How can a small protein grip a surface where lysines and arginines, comfortable in water, lie among small nonpolar side chains and exposed backbone? Every polar group it buries needs a partner to replace the water lost. This is the problem posed by a site on large ribosomal subunit protein uL24 of Acinetobacter baumannii.

Target sequence: MAKIKKGDQVIVIAGKEKGKQGTVLSVSEDRVKVEGLNLVKKHQKPNRVTGAEGGIVTQEASLHISNVAILNATTQKADRVGYQVIDGVKTRVYKSTGESVAVAK

Starting 94-residue minibinder: DPELDEALDELFVIIMAAMEAIDKGDESYDLGGAIRRLQKIVRRYPKLRAYFYNIKAQLLSFSGNARGAFEVLRDNWAALRNHYTEDEIEEILQ

All structures and outcomes here are computed predictions, untested by experiment. Each mutant is built on and compared with the incumbent, the best design so far. Residues belong to the binder unless marked as the target's.

## Mutant 1

In helix 1, L8 touches target M1, and F12 lies against target A69, A78, D79 and R80. In helix 4, the H83 backbone hydrogen-bonds to target R31. Assume L8->F, F12->K and H83->N are introduced. Is binding predicted to drop?

Prediction: Yes, it drops. F8 shifts to target I65 and S66, K12 bonds to the backbone of target I65 and V68, and N83 keeps the backbone bond. Vacating the patch under F12 and losing D5's salt bridges may explain the decline.

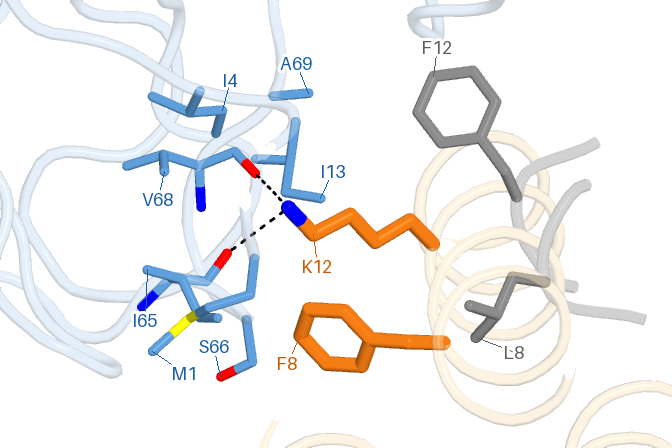
F12->K and L8->F near target M1, I13, I65, S66, V68 and A69, with old side chains gray, new ones orange and target residues blue. Each close-up shows one of several predicted models, with close polar atoms joined by dashes; the text follows the consensus of the predictions, so the two can differ.

## Mutant 2

F62 in helix 3 rests on target K18, while H83 bonds to target R31. Is predicted binding lower or higher after F62->L and H83->Y?

Prediction: Lower. Y83 retains the backbone bond, but L62 hardly reaches target K18, and D5 and D9 lose their salt bridges to target R80. Leucine may cover the lysine less well, though neither mutation is tested alone.

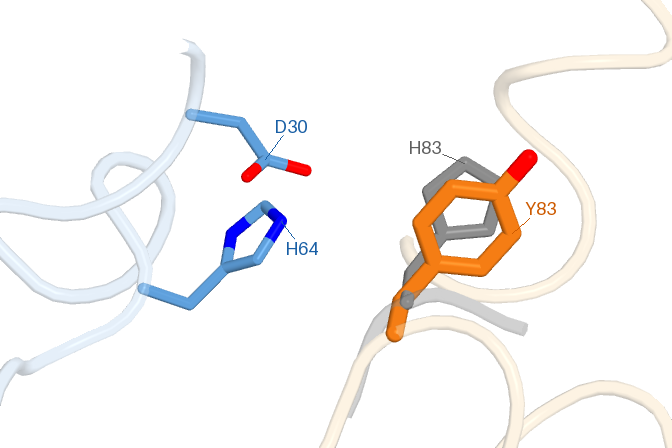
H83->Y beside target D30 and H64.

## Mutant 3

D5 in helix 1 forms salt bridges with target R80 and K95, and loop residue L48 grazes target M1. Are D5->A and L48->M expected to help or hurt?

Prediction: They hurt greatly. Alanine loses both bridges, D9 loses its own to target R80, and M48 makes no lasting contact. The missing negative charge is the likelier cause.

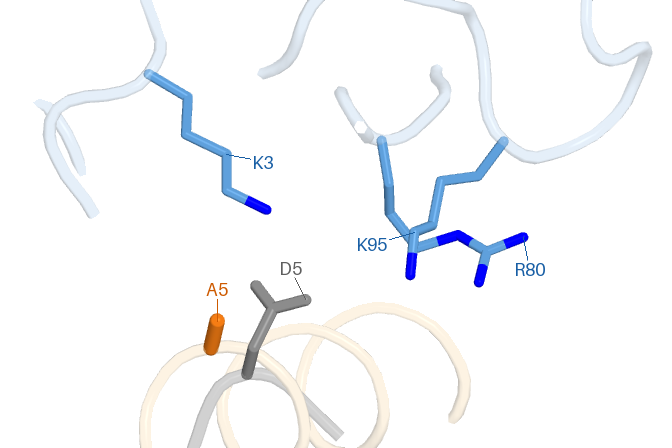
D5->A with target K3, R80 and K95.

## Mutant 4

L8 contacts target M1, and Y51 in helix 3 leans on target S66. Is modelled binding preserved, improved or reduced following L8->E and Y51->M?

Prediction: Improved, and both mutations enter the incumbent. E8 still touches target M1, adds a hydrogen bond to its backbone and forms a salt bridge with target R80. M51 stays against target S66. The new polar contacts suggest that glutamate drives the gain, but methionine may contribute.

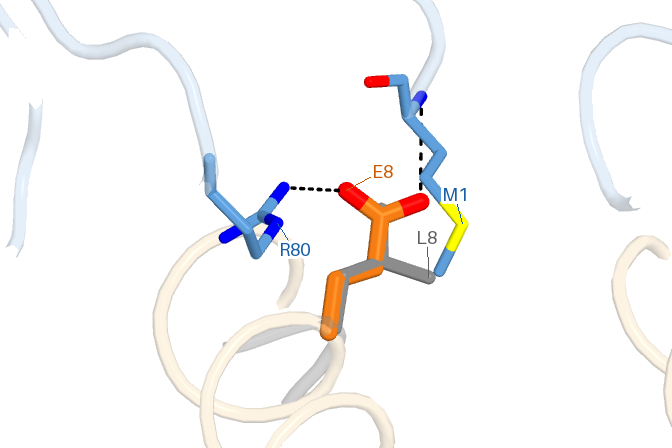
L8->E with target M1 and R80.

## Mutant 5

E8 now engages target M1 and R80, while loop residue Y84 touches target H64 and hydrogen-bonds to target S66. Assume E8->V and Y84->H are introduced. Is binding predicted to drop?

Prediction: Yes, sharply. Both replacements keep some packing, but the salt bridge and hydrogen bonds at these positions disappear. Packing alone seems a poor substitute.

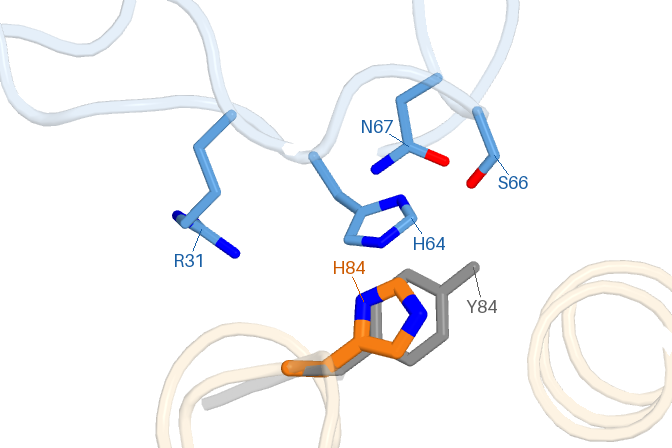
Y84->H among target R31, H64, S66 and N67.

## Mutant 6

E8 holds target M1 and R80, whereas R81 in helix 4 has no regular partner on the target. Is predicted binding lower or higher after E8->L and R81->Y?

Prediction: Much lower. Neither new residue keeps hold of the target, and D5 loses its bonds to target R80. This points to the value of E8, although Y81 could act through the binder's fold.

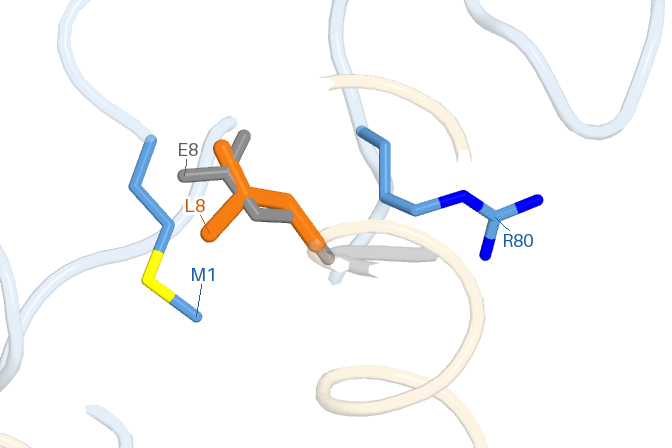
E8->L with target M1 and R80.

## Mutant 7

M19 in helix 1 lies against target K18. Is M19->L expected to help or hurt?

Prediction: It helps, and L19 joins the incumbent. Leucine settles against target I13 instead. That branched hydrocarbon is plausibly a better partner for a nonpolar side chain than a mobile, charged lysine.

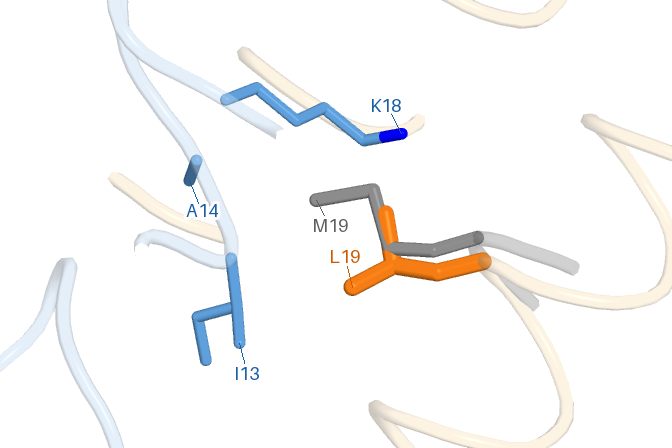
M19->L near target I13, A14 and K18.

## Mutant 8

A50 in helix 3 makes no consistent contact with the target. Is modelled binding preserved, improved or reduced following A50->F?

Prediction: Reduced. F50 reaches target H64, but Y84 loses both that partner and its hydrogen bond to target S66. The added ring appears to displace a more useful one.

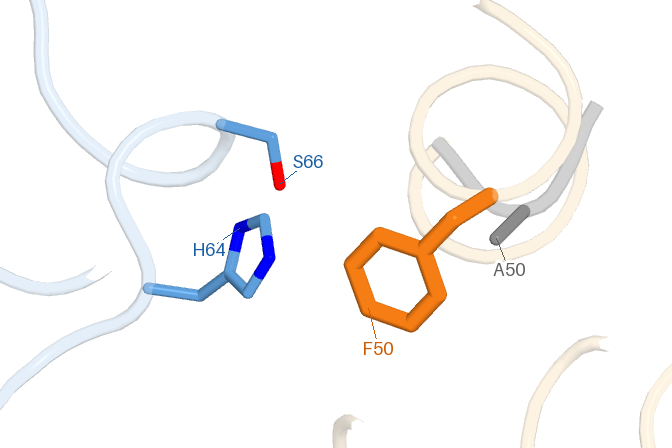
A50->F beside target H64 and S66.

## Mutant 9

N54 in helix 3 hydrogen-bonds to target N67, and the H83 backbone to target R31. Assume N54->M and H83->Q are introduced. Is binding predicted to drop?

Prediction: Yes, by a wide margin. Q83 preserves the backbone bond, but M54 disengages, and Q58 loses its contacts with target A14 and G15. A loosened helix 3 may be responsible, though the two mutations' effects cannot be separated.

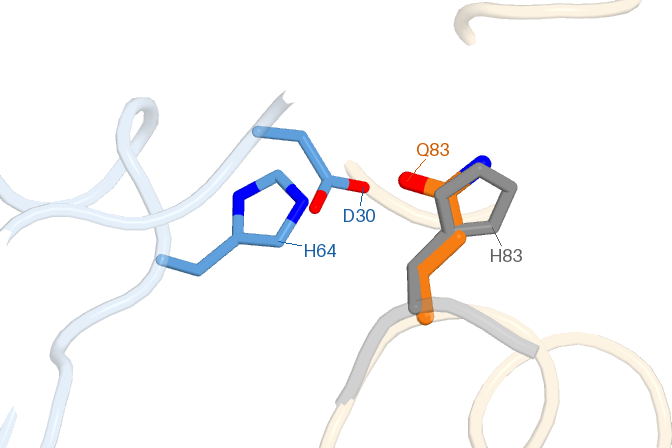
H83->Q beside target D30 and H64.

## Mutant 10

H83 bonds to target R31, and Y84 contacts target H64 and S66. Is predicted binding lower or higher after H83->Y and Y84->F?

Prediction: Slightly lower. The backbone bond survives and F84 still meets target H64, but without a hydroxyl it cannot hydrogen-bond to target S66. That loss could account for the small cost.

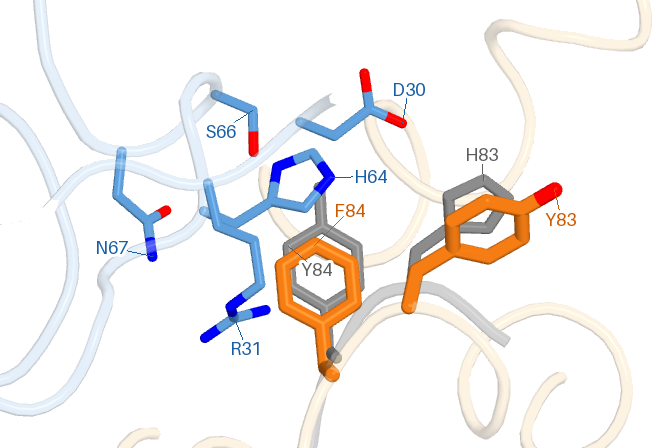
Y84->F and H83->Y with target D30, R31, H64, S66 and N67.

## Mutant 11

D9 in helix 1 forms salt bridges with target R80 and K95. Is D9->W expected to help or hurt?

Prediction: Neither, so the incumbent keeps D9. Tryptophan spreads across target R80, K95 and S96, while the salt bridges from positions 5 and 9 vanish. Broad packing may roughly repay the lost charge pairing.

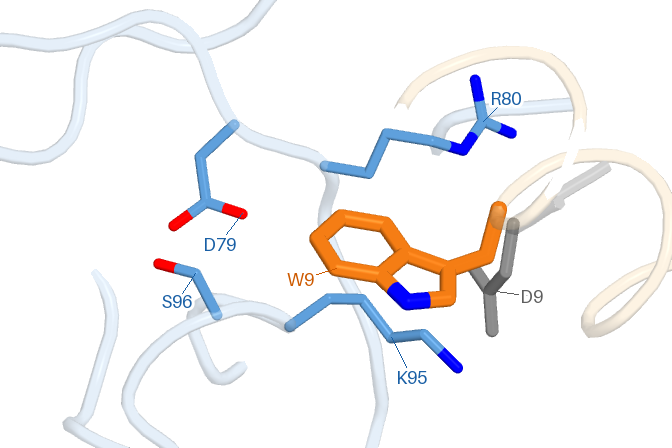
D9->W with target D79, R80, K95 and S96.

## Mutant 12

I15 in helix 1 lacks a stable target contact, F62 rests on target K18, and E91 in helix 5 pairs with target K16. Is modelled binding preserved, improved or reduced following I15->R, F62->E and E91->G?

Prediction: Slightly improved, and all three are carried forward. R15 lies along target I13 and hydrogen-bonds to target N67 and the backbone of target S66. E62 takes over from D23 in a salt bridge to target K18. These gains seem just to outweigh the losses, including the bridge to target K16.

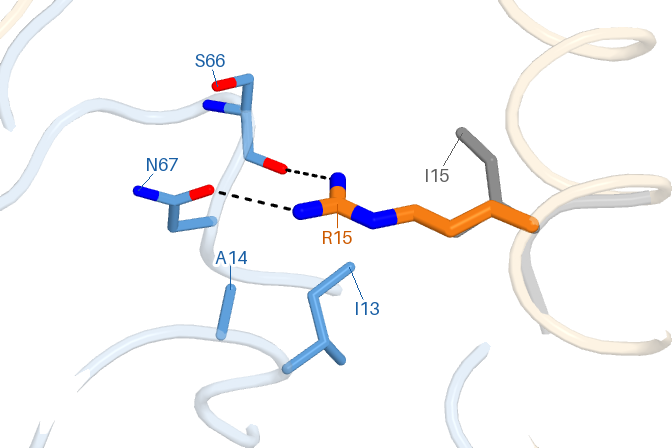
I15->R among target I13, A14, S66 and N67.

## Mutant 13

E62 pairs with target K18, H83 bonds to target R31, and G91 only brushes target G15 and K16. Assume E62->Y, H83->N and G91->E are introduced. Is binding predicted to drop?

Prediction: Yes, slightly. Y62 and E91 bond to the backbone of target G15 and K16, respectively, and N83's backbone switches to target H64. Losing E62's salt bridge, R15's bond to target N67 and Q58's contacts with target I13 and A14 may tip the balance.

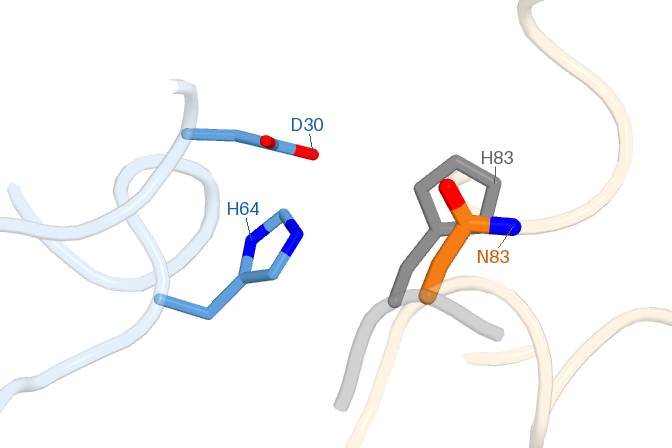
H83->N beside target D30 and H64.

## Mutant 14

N54 bonds to target N67, loop residue T85 skims target R31, and G91 scarcely meets target G15 and K16. Is predicted binding lower or higher after N54->M, T85->D and G91->A?

Prediction: Neither; it is essentially the same, and the incumbent stays. D85 gains a salt bridge to target R31 and A91 touches target G15, perhaps offsetting the bonds to target N67 lost from positions 15 and 54. Thus N54->M does not always accompany the large drop seen in mutant 9.

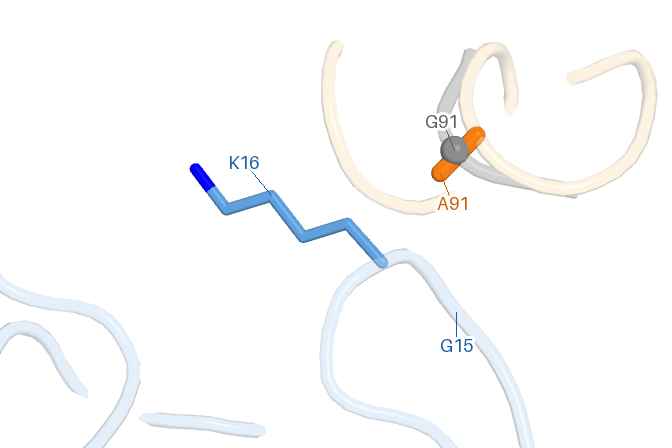
G91->A beside target G15 and K16.

## What the target asks of a binder

The best design overall is mutant 12, carrying L8->E, I15->R, M19->L, Y51->M, F62->E and E91->G. It is predicted to bind far better than the start, with a confidently modelled interface.

Final sequence: DPELDEAEDELFVIRMAALEAIDKGDESYDLGGAIRRLQKIVRRYPKLRAMFYNIKAQLLSESGNARGAFEVLRDNWAALRNHYTEDEIEGILQ

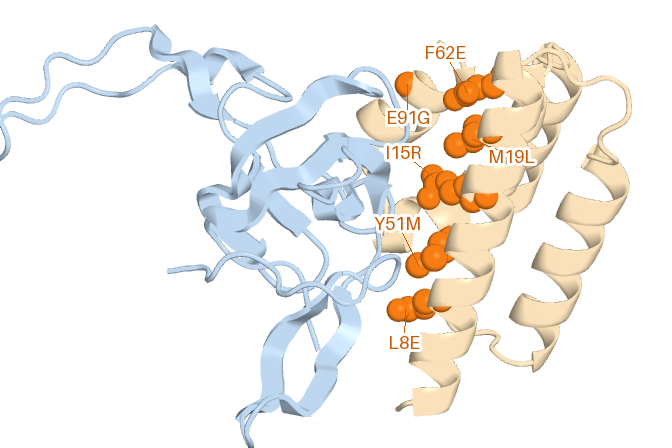
The final complex, with the target pale blue, the binder pale orange and side chains that differ from the start as orange spheres.

The predictions favor acidic side chains at binder positions 5, 8 and 9, facing the target's cluster of K3, R80 and K95, although tryptophan is tolerated at 9. Further along helix 1, they favor an aromatic F12 over target A69 and A78, nonpolar M16 against target I13, and R15 reaching target S66 and N67. Leucine is preferred to methionine at 19, though its contact with target I13 does not persist in the final model.

Elsewhere, the favored design places M51 against target S66, amides at 54 and 58 for hydrogen bonds, and glutamates at 62 and 88 opposite target K18 and R31. Y84 offers a ring to target H64 and a hydroxyl to target S66. Position 83 bonds through its backbone; every mutant replacing its histidine fares worse, but none changes it alone.

The predictions argue against removing the charge at 5 or 8, putting lysine at 12, dropping the hydroxyl at 84, or crowding Y84 with a ring at 50. Only the last of these warnings rests on a single mutation; the others are inferred from combinations.